The target was the SHOCT domain-containing protein from Rhodococcus.

Target sequence: MSTVRATPDNEIAARLAAEFEGHIPKYRIEAVIAGCFADLRGIPAPDLPELGERLARQRLLDLIVRGQDMAIRAREAQLAAQHATDQYIRQVTGGSADDQIADAKALHESGAITAAEFEQLEARALEQKTLRRGEIPSR

Starting nanobody, numbered sequentially along the chain: QVQLVESGGALVQPGGSLRLSCAASGFNTGNSIFRWYRQAPGKEREWVAGMIYGVGFTSYEDSVKGRFTISRDDARNTVYLQMNSLKPEDTAVYYCNVPDEEDYWGQGTQVTVSS

Predicted starting complex, target first:
């Protein structure tokens, strides 16, 4: 095992750990660095450690952006699932359409669902109200 | 899974120009390194050019430096090799490559430089 590779990795890891403190744990930074140098195999470059650090920084920034997108989507999914559970319980226990619409409105106002999703939930609640009364839905 | 398809190989006269394309699909996170290799008859495959998209790095084998240019079109997910001032010794099958645990390779495209 070459000691030259370990020395540049240590300095790079320290710089990136300081730069990304609070965003990405050090073990992930070390894994990203290792992957970068494995991917750079066979590319003649006079300053391979500097190039590897630039590539690692790019990948770490991409991880932050994707992590933020995933967290937003996970929050939205969690809130939608919670609301779907509440909506199901109301349907089974006879909960009112007004209660369902109020719940959907709160989710929309909080940003957990889109305007289109709110309109869909509102329409569904009103449809269930019509079916419960025994009326044949128009069209 | 990354799939690579080269095109643009042709028969050209010495001094001519040719542009090779490598259409790529199925990228994973972090696939930003692209390389061109070539293999002449009876020789081992050799590296020609490489780039790291987003970092602004390109590198070339000495015998093609100044004549060949690697570039990428983000919208088409395509990597190019512009080859100018072609010489008979540039005759080879050209391959594009994306490094991963096991490298991805295209099928190759034939470039022939002959009068």
């Amino acid at each position: 095992m070459s000691t030259v590779r370990a020395t540049p990795d240590n300095e790079i890891a320290a710089r990136l750990a300081a730069e990304f403190e609070g965003h990405i744990p050090k073990y992930r930074i070390e894994a990203v660095i290792a992957g970068c140098f494995a991917d750079l195999r066979g590319i003649p470059a006079p300053d391979l450690p500097e190039l590897g650090e630039r590539l690692a920084r790019q990948r770490l920034l991409d991880l932050i952006v994707r992590g933020q997108d995933m967290a937003i989507r996970a929050r939205e999914a969690q809130l939608a699932a919670q609301h779907a559970t509440d909506q199901y319980i109301r349907q089974v226990t006879g909960g009112s359409a007004d209660d369902q619409i109020a719940d959907a409105k709160a989710l929309h106002e909080s940003g957990a669902i889109t305007a289109a999703e709110f309109e869909q939930l509102e329409a569904r609640a009103l449809e269930q109200k019509t079916l419960r009364r025994g009326e044949i839905p128009s069209r | 899974q990354v799939q690579l398809v080269e095109s643009g190989g042709a028969l050209v006269q010495p001094g001519g120009s040719l542009r090779l394309s490598c259409a790529a699909s199925g990228f994973n996170t972090g696939n930003s390194i692209f390389r061109w290799y070539r293999q002449a008859p009876g020789k081992e495959r050799e590296w020609v050019a490489g780039m790291i998209y987003g970092v602004g790095f390109t590198s070339y084998e000495d015998s093609v430096k100044g004549r060949f240019t690697i570039s990428r079109d983000d919208a088409r997910n395509t990597v190019y090799l512009q080859m100018n001032s072609l010489k008979p010794e540039d005759t080879a099958v050209y391959y594009c490559n994306v490094p991963d645990e096991e490298d991805y390779w295209g099928q190759g495209t034939q470039v022939t430089v002959s009068s």

All structures and outcomes here were computed predictions, and none was measured in a laboratory.

## Trial 1: Positions 29 and 99

The binder received T29->V in CDR1 and P99->G in CDR3. The starting design could not be placed reliably on the target, so neither old residue had assignable contacts. The variant was expected to be a weaker binder and was dropped. It had no reliable placement either, leaving the decline unexplained.

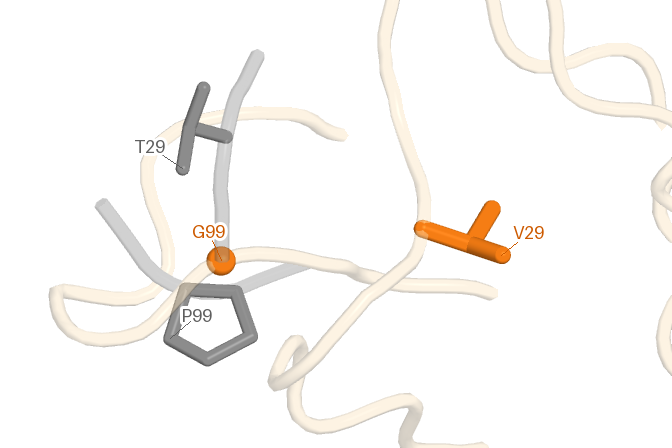
P99->G and T29->V, with the old binder overlaid on the new pose, old side chains gray and new ones orange; target residues, blue elsewhere, were too distant to draw. Throughout, dashed lines are the polar contacts of just the one model drawn; the text follows the consensus of the predictions, so the two can differ.

## Trial 2: Positions 33 and 59

I33->V in CDR1 and S59->P in CDR2 also replaced residues without defined partners. This pair was expected to give a stronger binder and became the baseline. A defined pose emerged, with binder V33 against target D39 and binder P59 grazing target I43 and P44. The smaller valine may have fitted better, or proline may have stiffened the backbone, but neither was tested alone.

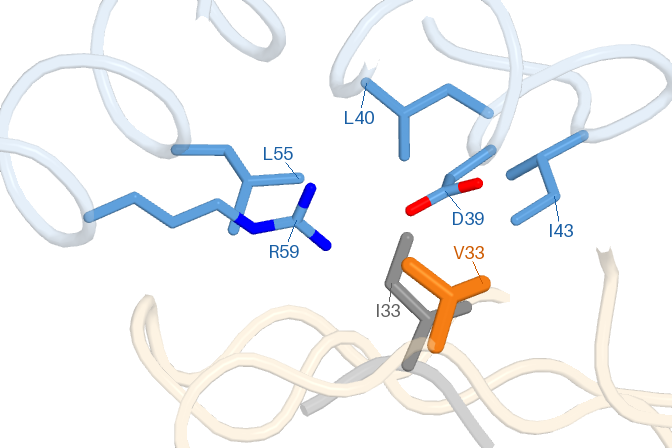
I33->V with target D39, L40, I43, L55 and R59.

## Trial 3: Positions 33, 54 and 100

V33->K, G54->I and D100->F altered all three binder loops. V33 had rested on target D39, G54 had brushed target Q58, and D100 had made a backbone hydrogen bond with target R41. A far weaker binder was expected, so the baseline stayed. The pose became uncertain, possibly because one or more of the larger side chains crowded the interface.

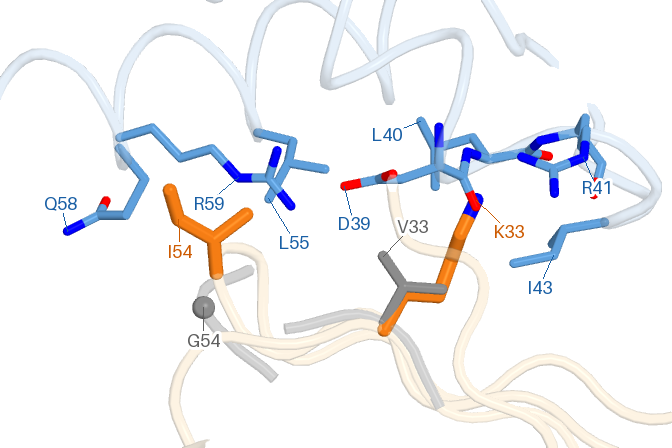
V33->K and G54->I, overlaid on the earlier pose, with target D39, L40, R41, I43, L55, Q58 and R59.

## Trial 4: Positions 57, 100 and 103

F57->L in CDR2 came with D100->F and D103->Y in CDR3. Binder F57 had lain against target A45 and L51, while both aspartates had engaged target R41, D100 by a backbone hydrogen bond and D103 by a salt bridge. The result was expected to be a much weaker binder and was discarded. No dependable pose remained. Losing the aromatic ring or the acidic groups near the arginine could each have contributed.

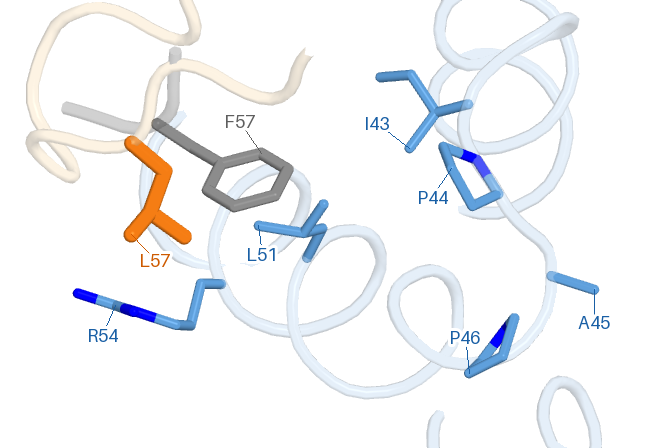
F57->L with target I43, P44, A45, P46, L51 and R54.

## Trial 5: Position 54

G54->A added a methyl group where the binder's CDR2 had only skimmed target Q58. This change alone was expected to make a far stronger binder, and it was kept. A54 now sat against target Q58, which binder N31 released. Binder V33 also reached target I43, and binder I52 reached target L51. The methyl probably filled a small gap or restrained the loop, seating nearby hydrophobic residues more closely.

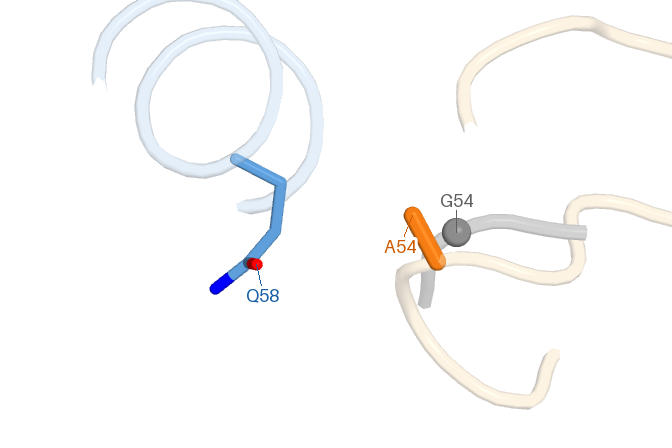
G54->A with target Q58.

## Trial 6: Positions 31 and 57

N31->I in CDR1 was paired with F57->Y. Binder N31 had met target R59 through packing and a backbone hydrogen bond, and F57 had covered target I43, A45, P46 and L51. The pair was expected to yield a far weaker binder and was not kept.

The pose moved. Y57 hydrogen-bonded to the backbone of target P44, but I31 had no stable partner. Binder V33 lost target D39 and I43, and binder I52 lost target L51. That lost packing probably mattered, though neither change could be blamed individually.

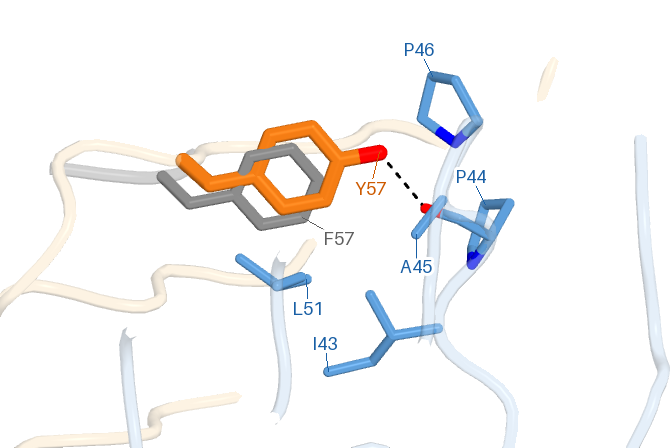
F57->Y with target I43, P44, A45, P46 and L51.

## Trial 7: Positions 30, 57 and 101

F57->Y returned alongside G30->S and E101->G. Of the old binder residues, only F57 had steady contacts, with target I43, A45, P46 and L51. Expected to be a stronger binder, this variant became the baseline.

Y57 retained target A45 and L51 and hydrogen-bonded to the backbone of target P44, while binder S30 and G101 made no lasting contact. Tyrosine plausibly suited a hydrophobic patch edged by exposed backbone. The same bond had formed in trial 6, however, so it did not guarantee a gain.

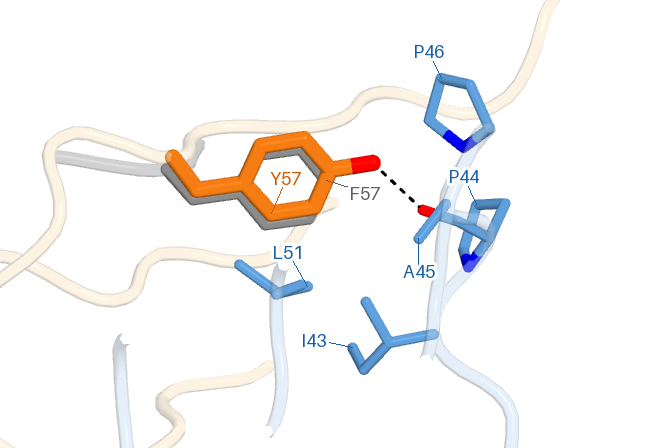
F57->Y beside target I43, P44, A45, P46 and L51.

## Trial 8: Position 33

V33->A trimmed the binder side chain lying against target D39 and I43. A weaker binder was expected, and valine stayed. A33 reached only D39. Binder N31 gained a hydrogen bond to target D62 and binder I52 met target L40 and L55, but these apparently did not compensate for the missing methyl groups.

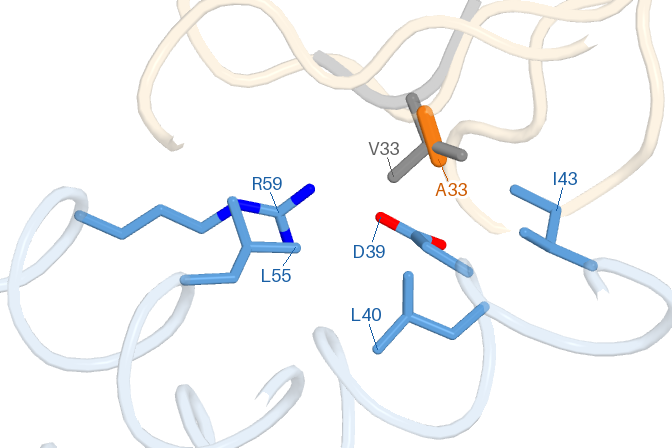
V33->A with target D39, L40, I43, L55 and R59.

## Trial 9: Position 32

S32->A removed a hydroxyl from a CDR1 residue in slight contact with target R59. Predicted binding was essentially unchanged, and the baseline stood. A32 remained just as peripheral, and binder R35 gained packing against target R41. The hydroxyl seemed to contribute little.

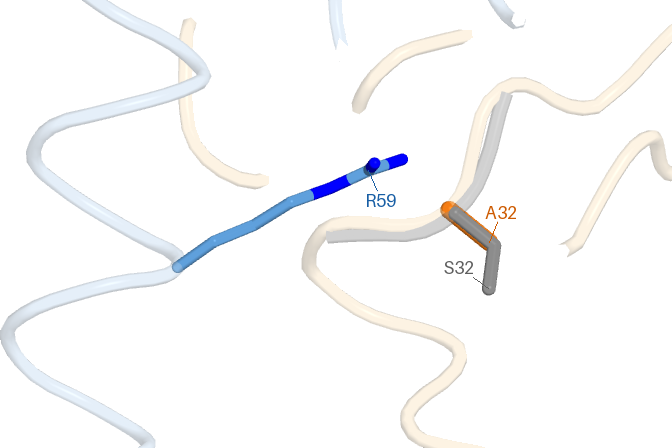
S32->A with target R59.

## Trial 10: Positions 31, 32, 99 and 102

N31->I and S32->A were combined with P99->R and E102->R. Binder N31 had packed and hydrogen-bonded with target R59, which S32 grazed. In CDR3, P99 had leaned on target D39 and E102 had no regular partner. The combination was expected to be a stronger binder, and all four changes were carried forward.

I31 kept the backbone hydrogen bond and spread across target Q58, R59 and D62. R99 formed a salt bridge with target D39 and a hydrogen bond to the backbone of target A38, while binder G101 added a backbone hydrogen bond to D39. A32 and R102 gained no contacts. The new interactions apparently outweighed two costs at target R41: the like charge of R99 nearby and a lost salt bridge from binder D103. The contrast with trial 6 suggested that the fit of I31 depended on its surroundings.

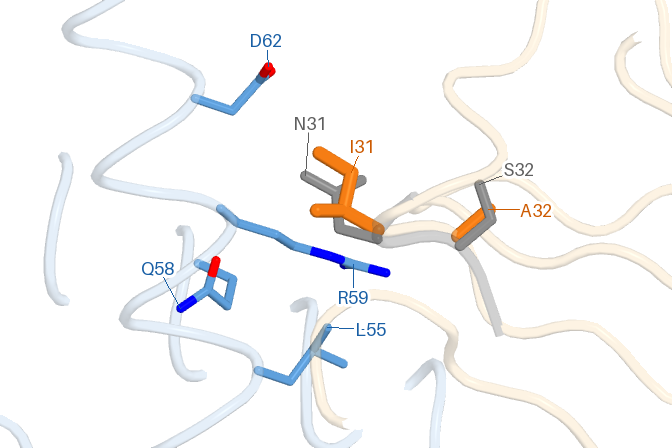
N31->I and S32->A with target L55, Q58, R59 and D62.

## Trial 11: Positions 55 and 59

V55->L and P59->S both altered CDR2. V55 had held target R54 through packing and a backbone hydrogen bond, and P59 had lightly touched target I43 and P44. The variant was expected to be a much weaker binder and was set aside. L55 kept the packing without the hydrogen bond, S59 stayed marginal, and binder Y57 lost target I43. Either change could have displaced the loop.

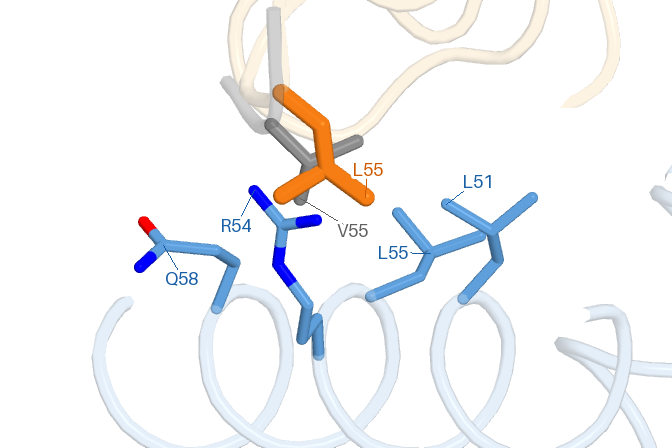
V55->L with target L51, R54, L55 and Q58.

## Trial 12: Positions 59 and 100

P59->G and D100->Y replaced two peripheral binder residues, the first near target I43 and P44, the second near target D39 and R59. The design was expected to bind about as well as the baseline, which was retained. G59 had no steady contact, and Y100 lay against target R59. Binder I52 gained target L55, while binder Y57 lost target A45. The changes may have been individually neutral or may have cancelled out.

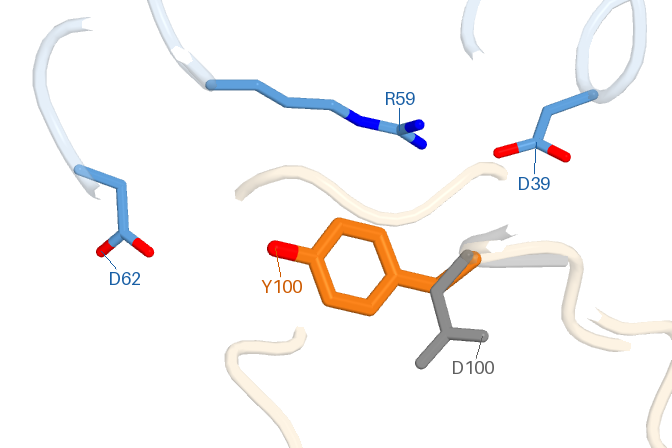
D100->Y with target D39, R59 and D62.

## Trial 13: Position 55

V55->L was tried alone, replacing the valine that packed and hydrogen-bonded with target R54. The expectation was a weaker binder, so valine remained. The backbone hydrogen bond disappeared again. Binder R35 lost its hydrogen bond to target R41 and its contact with target I43, ending up near R41's positive charge, and framework W47 moved from target P44 to R41 and G42. The longer leucine probably disturbed how the whole binder sat.

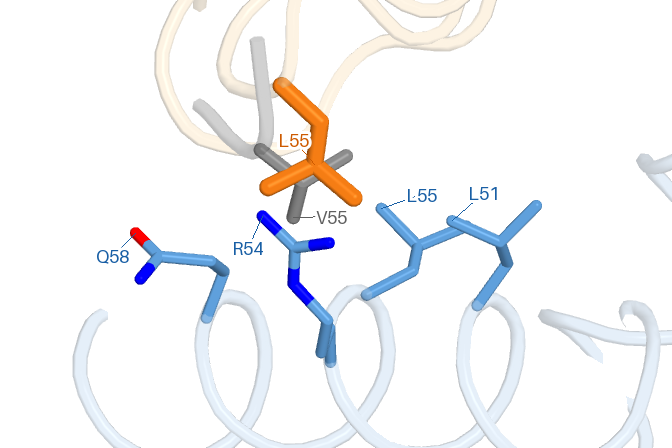
V55->L beside target L51, R54, L55 and Q58.

## Trial 14: Positions 53, 55 and 59

Y53->W joined V55->L and P59->S. Binder Y53 had no consistent contact, V55 had engaged target R54, and P59 had skirted target I43 and P44. This set was expected to produce a far weaker binder and was rejected.

W53 found no partner, and the hydrogen bond to target R54 was lost again. S59 hydrogen-bonded to the backbone of target P44, but binder I31 lost target Q58 and binder Y57 lost target I43. Both variants pairing S59 with L55 fared worse than V55->L alone, suggesting that serine added to the cost.

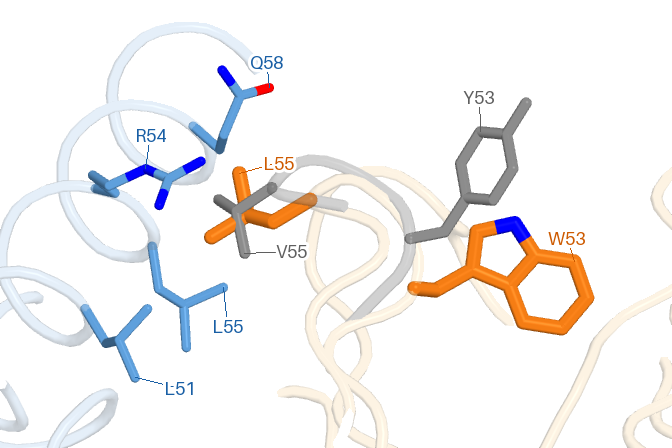
V55->L and Y53->W with target L51, R54, L55 and Q58.

## Trial 15: Positions 33 and 57

V33->M accompanied Y57->L. Binder V33 had contacted target D39, while Y57 had covered target I43, A45 and L51 and hydrogen-bonded to the P44 backbone. A much weaker binder was expected, and the baseline held.

M33 reached target I43 as well as D39, but L57 lost both target L51 and the hydrogen bond. Binder R35 also lost its bonds to the backbone of target D39 and R41. Leucine probably could not span the patch, although methionine's length may also have interfered.

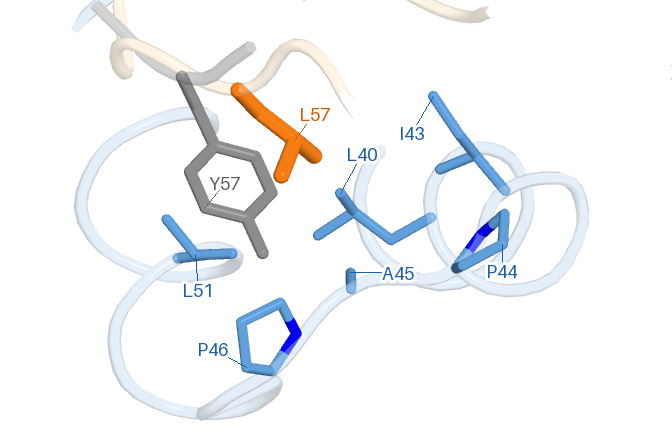
Y57->L with target L40, I43, P44, A45, P46 and L51.

## The resulting design

The best design came from trial 10 and was expected to be a far stronger binder than the start. It had a confidently predicted interface and carried G30->S, N31->I, S32->A, I33->V, G54->A, F57->Y, S59->P, P99->R, E101->G and E102->R.

Final sequence: QVQLVESGGALVQPGGSLRLSCAASGFNTSIAVFRWYRQAPGKEREWVAGMIYAVGYTPYEDSVKGRFTISRDDARNTVYLQMNSLKPEDTAVYYCNVRDGRDYWGQGTQVTVSS

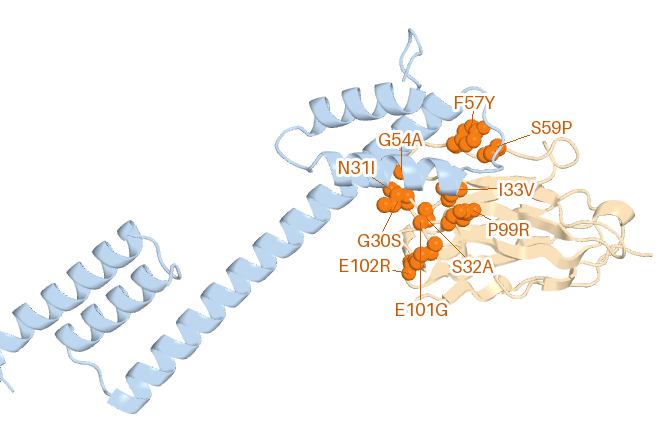
The final complex, with the target pale blue, the binder pale orange and side chains differing from the start as orange spheres.

Along the target helix from L51 to D62, the predictions favored compact nonpolar side chains. Binder A54 against target Q58 was the only gain traced to a single change, and binder V55 suited target R54. Binder I52 covered target L51, binder I31 spanned target Q58, R59 and D62, and binder N28 added a hydrogen bond to D62.

Around target A38 to A45, they favored snug packing combined with hydrogen bonds to exposed backbone. The binder supplied V33, W47 and aromatic Y57 for packing, and R35, Y57 and R99 for those bonds, with R99 also pairing with acidic target D39.

The predictions disfavored shrinking binder V33 to alanine or lengthening V55 to leucine. On evidence from combined changes only, they also argued against long side chains at binder position 33, isoleucine at 54, leucine at 57, serine at 59 and phenylalanine at 100.